Biochemist: The target is a NIPSNAP domain-containing protein from Lactobacillaceae.

Its sequence: MKQLRIYTLKDQAAAHEYLENHWTKHLVSLPKFGIHVEKVFGENNPSGNCRVFALVSSSQDNLHELNAKYMQSDAFKDDMQGFDMTKIVSVEDVDLFPGENISNLF

The starting minibinder: SEEEVAAAAEVVLYMVRKHVRALRAQGKKPEVSLAVRREGEDLYFTVNVEADGKVKTFRYVVNSGGFIFPYEEQ

Here is the predicted structure of the unmutated complex.
């Protein structure tokens, strides 16, 4: 199972901080919960909200459950230490099952 | 690597997805094409969305640091 996670941040500075300071920690923590991170991308938009995109996968078909366990863990709390959570405007995801990609879900 | 290009392409397609879905909600049948070229360490994506004989083009660059931003020709 694959998933594209989309984090909408308040502005470009928040997106860069989240990507550079906190996603580097997620890269270490997420595999411990059975979540593989394929790649993380940051949007540059100097005049509006900026997104961080994380393409993740697991050999298990319960990626939502694995993420929920991570989100409630001390590892997640430690990963986000020092980050103002109000800078995250929204979080959404797109589930991709075997053989799917974003173009299949247009 | 090929995997990195594929991952970047998925995100670029996501950024176009809402436009494609809006056209489908109007009852149109949009056709989407994606092209990529490498220039140095950067990937340049061009996405064309064609409906009713009209084409809208989306251009993005993904740099080596994983940042995506719109790109304009000249």
């Amino acid at each position: 199972m694959k998933q594209l996670r989309i984090y909408t941040l308040k502005d470009q500075a928040a997106a860069h901080e989240y990507l550079e300071n906190h996603w580097t920690k997620h890269l270490v923590s997420l595999p411990k919960f059975g979540i593989h991170v394929e790649k993380v991308f940051g949007e540059n938009n100097p005049s509006g909200n900026c997104r961080v995109f994380a393409l993740v996968s697991s050999s298990q078909d319960n990626l939502h459950e694995l993420n929920a366990k991570y989100m409630q863990s001390d590892a997640f709390k430690d990963d986000m230490q020092g980050f103002d959570m109000t800078k995250i405007v929204s979080v959404e995801d797109v589930d991709l099952f075997p053989g799917e990609n974003i173009s299949n879900l247009f | 690597s090929e995997e990195e290009v594929a991952a970047a392409a998925e995100v670029v397609l996501y950024m176009v997805r809402k436009h494609v879905r809006a056209l489908r909600a109007q009852g149109k049948k949009p056709e989407v094409s994606l092209a990529v070229r490498r220039e140095g360490e950067d990937l340049y994506f061009t996405v064309n969305v064609e409906a009713d004989g009209k084409v809208k083009t989306f251009r993005y660059v993904v740099n080596s640091g994983g940042f995506i931003f719109p790109y304009e020709e000249q």

Structural biologist: All structures and binding effects here are computed predictions, not experimental measurements.

Biochemist: What happens with F to V at binder position 67 and I to S at 68?

Structural biologist: F67 rests against target H16, L19, G42 and N44, while I68 touches target F41 and pairs its backbone with G42 and N44. The mutant is predicted to bind far worse than the start, our baseline. It has no reliable pose, but shrinking both hydrophobic side chains probably loosens this strand.

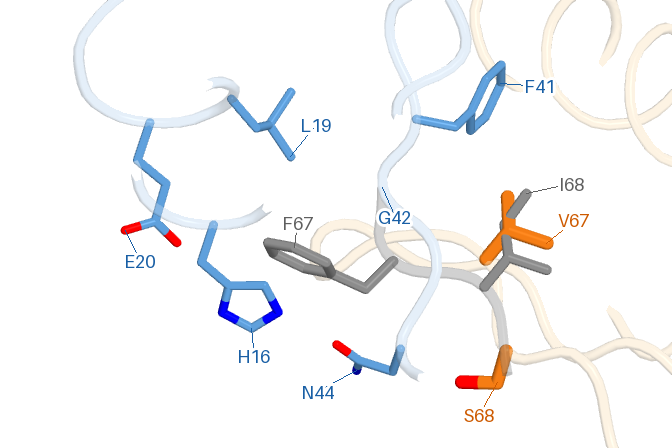
F to V at 67 and I to S at 68 on the starting pose near target H16, L19 and F41, with old side chains gray, new ones orange and target residues blue. These views use one predicted model apiece and draw its polar contacts as dashes; a bond that most other predictions lack is treated as absent in the text.

Biochemist: And E to D at position 4 with I to E at 68?

Structural biologist: E4 only grazes target K39 and F41, while I68 lies against F41. Predicted binding is far weaker, and the binder cannot be placed with confidence. A charge beside that aromatic ring is the likelier cause.

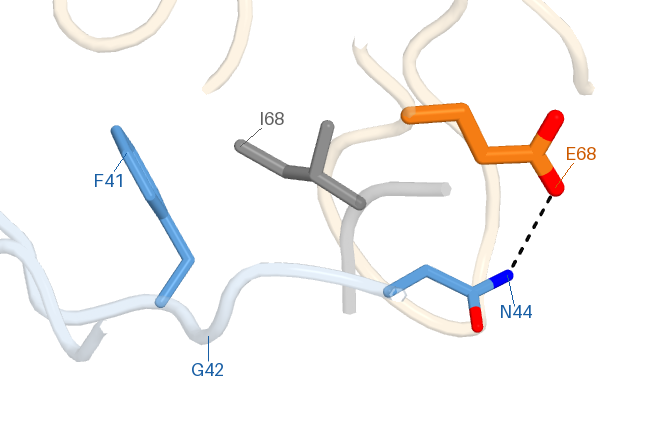
I to E at 68, beside target F41, G42 and N44.

Biochemist: What about V to I at position 11 and R to I at 21?

Structural biologist: In the binder's helix, V11 touches target F41 and F53; R21 touches target F106 and hydrogen-bonds to the L105 backbone. This mutant underperforms in silico. I11 adds target L4 and L55, but I21 disengages. Either crowding at 11 or the lost arginine contacts could be responsible.

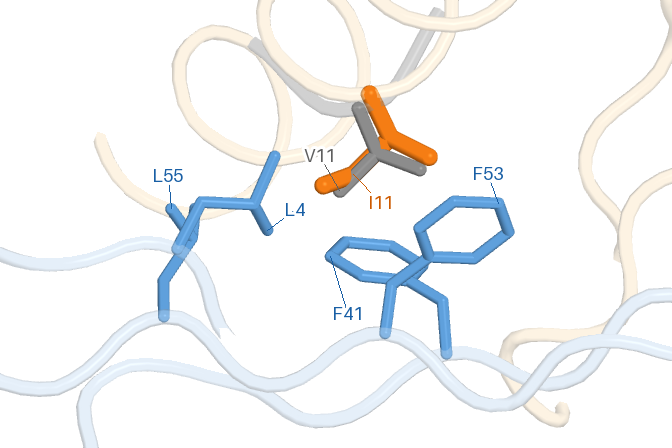
V to I at 11, among target L4, F41, F53 and L55.

Biochemist: How does F to W at position 67 fare?

Structural biologist: The phenylalanine sits against target H16, L19, G42 and N44. Tryptophan is predicted to bind better and enters the baseline. It trades target N44 for E43 and hydrogen-bonds to E20. Its larger ring, with an NH donor, plausibly suits this partly polar site.

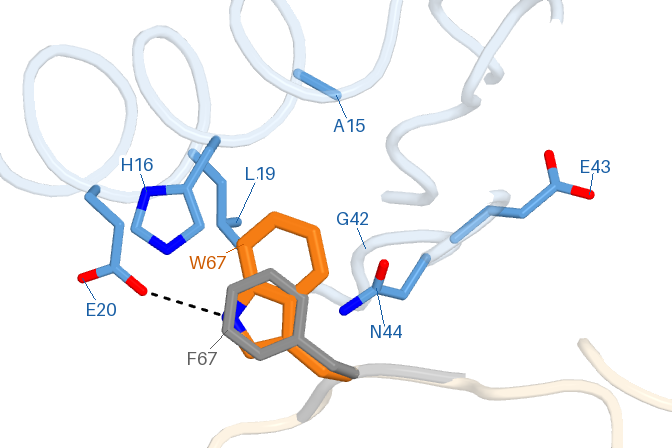
F to W at 67, with target H16, L19, E20 and E43.

Biochemist: What of E to I at position 10 with V to L at 62?

Structural biologist: In this baseline, E10 just brushes target L55, and V62 touches target F41. The pair is expected to help and is carried forward. I10 meets target L55, L96 and L105, L62 stays on F41, and binder R17 gains a salt bridge to target E92. Those leucines probably prefer a nonpolar neighbor, though neither mutation is tested alone.

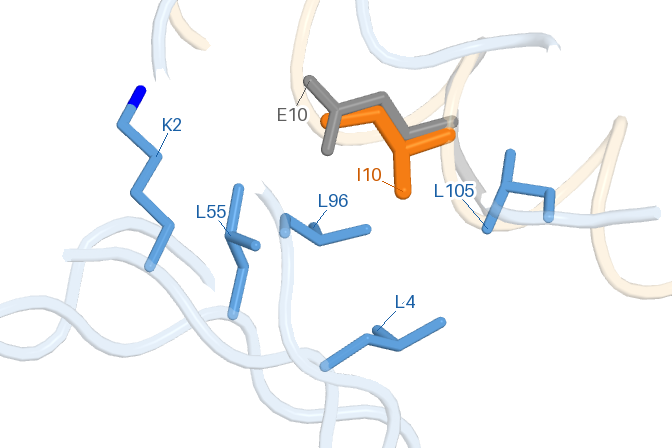
E to I at 10, facing target L55, L96 and L105.

Biochemist: And E to D at position 3 with F to R at 69?

Structural biologist: E3 has no lasting contact, and F69 leans on target N44. This mutant outperforms in silico, becoming the baseline. D3 stays off the target and R69 still touches N44, so the contacts do not explain the gain.

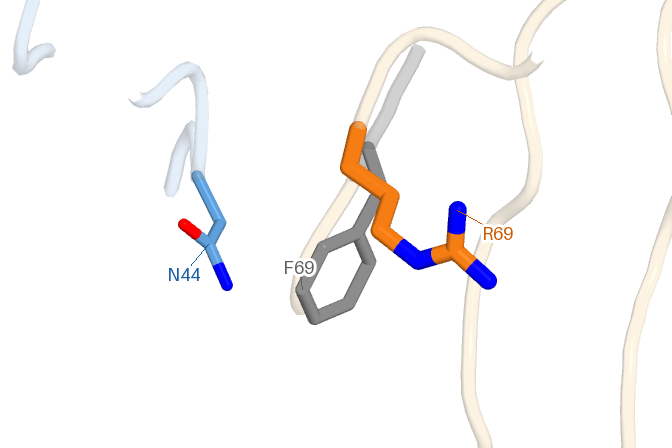
F to R at 69, beside target N44.

Biochemist: What comes of Y to M at position 14 and G to A at 66?

Structural biologist: Y14 nestles among target L4, I6, F53 and V94 and hydrogen-bonds to E92; G66 pairs with the target's G42 backbone. The mutant is predicted to bind more weakly. A66 preserves the pairing, while M14 gains target L105 but loses F53, E92 and V94. The missing ring may matter, though the alanine could contribute.

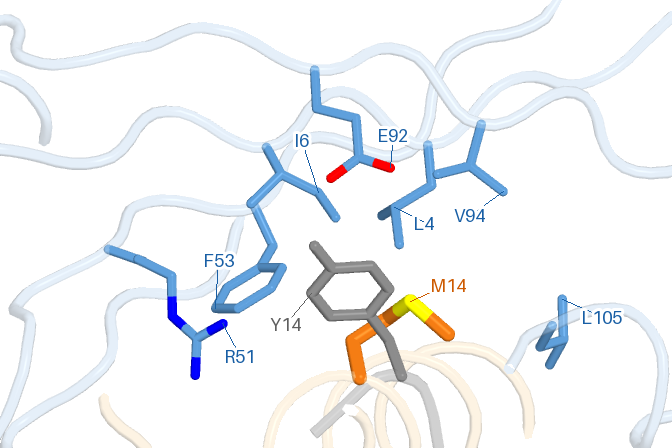
Y to M at 14, among target L4, I6, F53 and E92.

Biochemist: And Y to F at position 14 alone?

Structural biologist: That removes the hydroxyl that bonds to target E92. Predicted binding is about the same, so the baseline keeps tyrosine. F14 retains target L4, I6, F53 and V94 and adds L105, suggesting that ring packing matters more than the hydrogen bond.

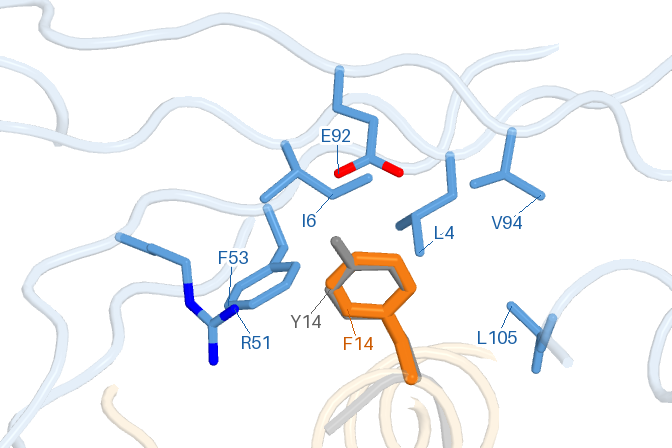
Y to F at 14, with target F53, E92, V94 and L105.

Biochemist: What does A to M at position 7 do?

Structural biologist: A7 touches target K39 and F41. Methionine is expected to make little difference and is not adopted. It also reaches target E38 and L55, so added contact need not bring a benefit.

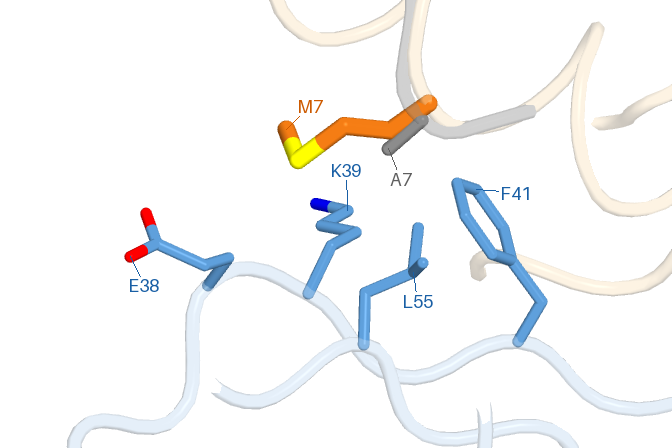
A to M at 7, near target E38, K39, F41 and L55.

Biochemist: How about E to D at position 2 and R to L at 24?

Structural biologist: E2 makes no persistent contact, while R24 touches target F106 and hydrogen-bonds to its backbone. The mutant roughly ties in silico, leaving the baseline unchanged. Neither new residue engages the target, but binder R21 now touches F106 and may compensate.

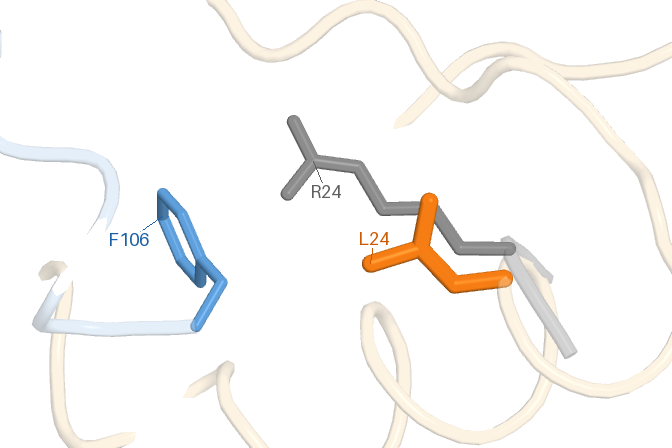
R to L at 24, near target F106.

Biochemist: And A to V at position 8 with P to R at 70?

Structural biologist: A8 lies against target F41, and P70 against target N45. Together these mutations are expected to hurt greatly. V8 adds target K39, R70 disengages, and binder A7 and I10 lose some packing. Valine may displace the helix, or proline may be needed to shape the strand's end.

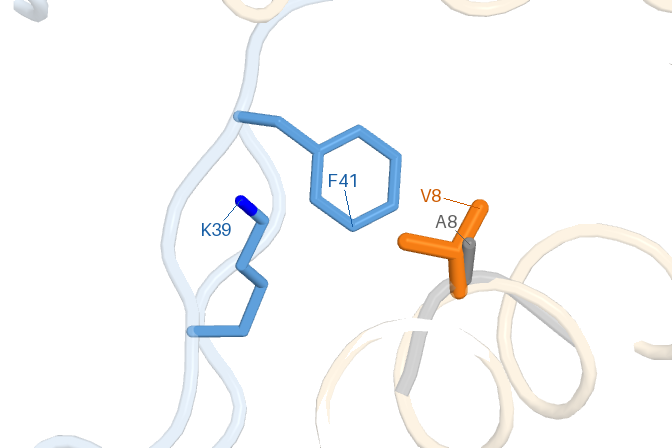
A to V at 8, beside target K39 and F41.

Biochemist: What about V to Y at position 16 and R to S at 69?

Structural biologist: Binder V16 touches target F106, and R69 touches target N44. The prediction is much weaker binding. S69 hydrogen-bonds to N44, but Y16 loses contact, and binder I10, L13 and R17 stop packing against target L105. Bulky tyrosine may disturb the fit around the target's tail, although serine's share is unknown.

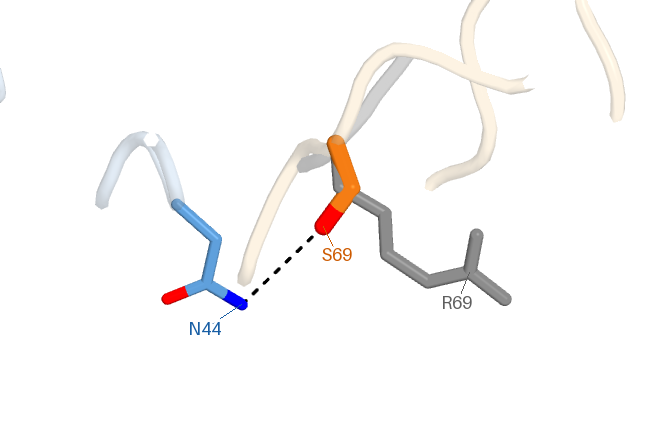
R to S at 69, beside target N44.

Biochemist: And W to D at position 67?

Structural biologist: W67 covers target H16, L19, G42 and E43. With aspartate, the design is predicted to bind worse. D67 scarcely reaches G42, and binder R69 and P70 lose their packing. A short, charged side chain presumably cannot replace the ring's broad surface.

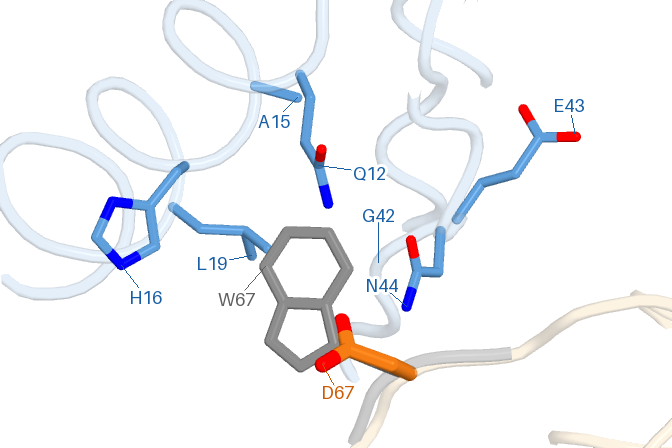
W to D at 67, with target H16, L19, G42 and E43.

Biochemist: How do A to F at position 7 and L to I at 13 fare?

Structural biologist: A7 meets target K39 and F41; L13 meets target I102, L105 and F106. This mutant underperforms by a wide margin in silico. I13 keeps those partners, while F7 extends to target L4, F53, A54 and L55. Binder I10 and V11 lose contacts, so the rigid ring may crowd its neighbors where flexible methionine fits. An effect of I13 remains possible.

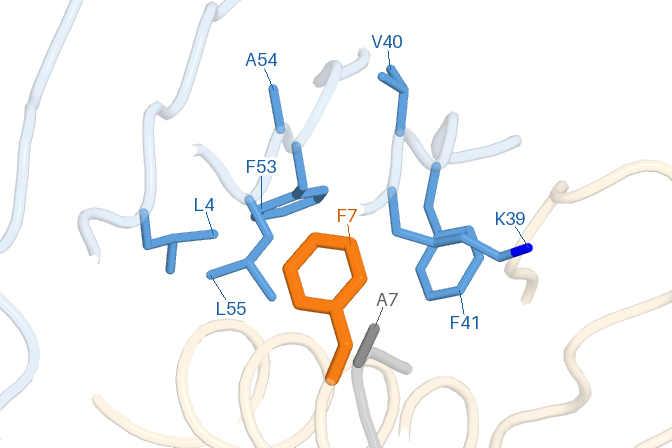
A to F at 7, among target K39, F41, F53 and L55.

Biochemist: What about E to D at position 4 by itself?

Structural biologist: E4 now rests on target F41. Predicted binding hardly changes, and the baseline stands, although D4 forms a salt bridge with target K39. This points to glutamate at 68 as the problem in the earlier pair, albeit on a different baseline.

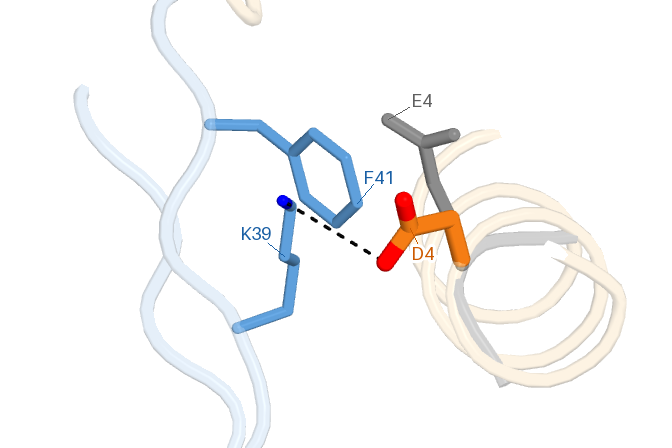
E to D at 4, near target K39 and F41.

Biochemist: And W to F at position 67 with I to F at 68?

Structural biologist: W67 contacts target H16, L19, G42 and E43, while I68 touches target F41 and pairs with the target strand. The mutant is predicted to bind about equally well and is not kept. Both phenylalanines preserve those contacts. Since tryptophan is favored in the earlier comparison, F68 may offset its loss, or the preference may depend on the baseline.

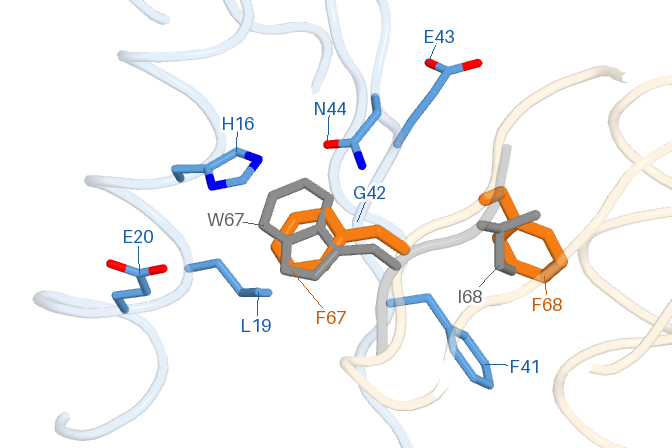
W to F at 67 and I to F at 68, with target H16, L19, F41 and N44.

Biochemist: Which design ranks highest overall?

Structural biologist: The one carrying E to D at 3, E to I at 10, V to L at 62, F to W at 67 and F to R at 69. It is predicted to bind far more tightly than the start, with a confidently modelled interface.

Its sequence: SEDEVAAAAIVVLYMVRKHVRALRAQGKKPEVSLAVRREGEDLYFTVNVEADGKVKTFRYVLNSGGWIRPYEEQ

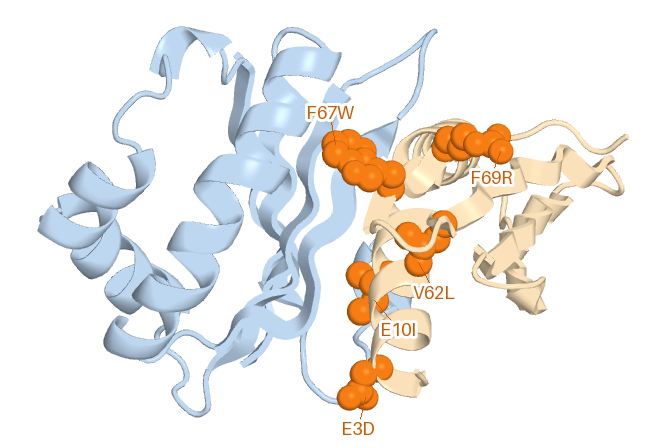
The final complex, with the target pale blue, the binder pale orange and side chains that differ from the start as orange spheres.

Biochemist: So what does this target want from a binder?

Structural biologist: The predictions favor a hydrophobic helix face beside a strand whose positions 66 and 68 pair with the backbone of target G42 and N44. On that strand, they favor an aromatic at 67 against target H16 and L19, and a hydrophobe at 68 against F41. Leucine at 62 and arginine at 69 belong to favored pairs, without individual credit.

On the helix, they favor a nonpolar residue at 10 for the target's leucines and an aromatic at 14, with its hydroxyl optional. Binder A7, A8 and V11 fit around target F41, while binder L13, V16 and R17 hold the tail around target F106. Avoid aspartate at 67 and, judging from paired mutations, polar residues at 68, large rings at 7 or 16, and replacing A8 and P70 together.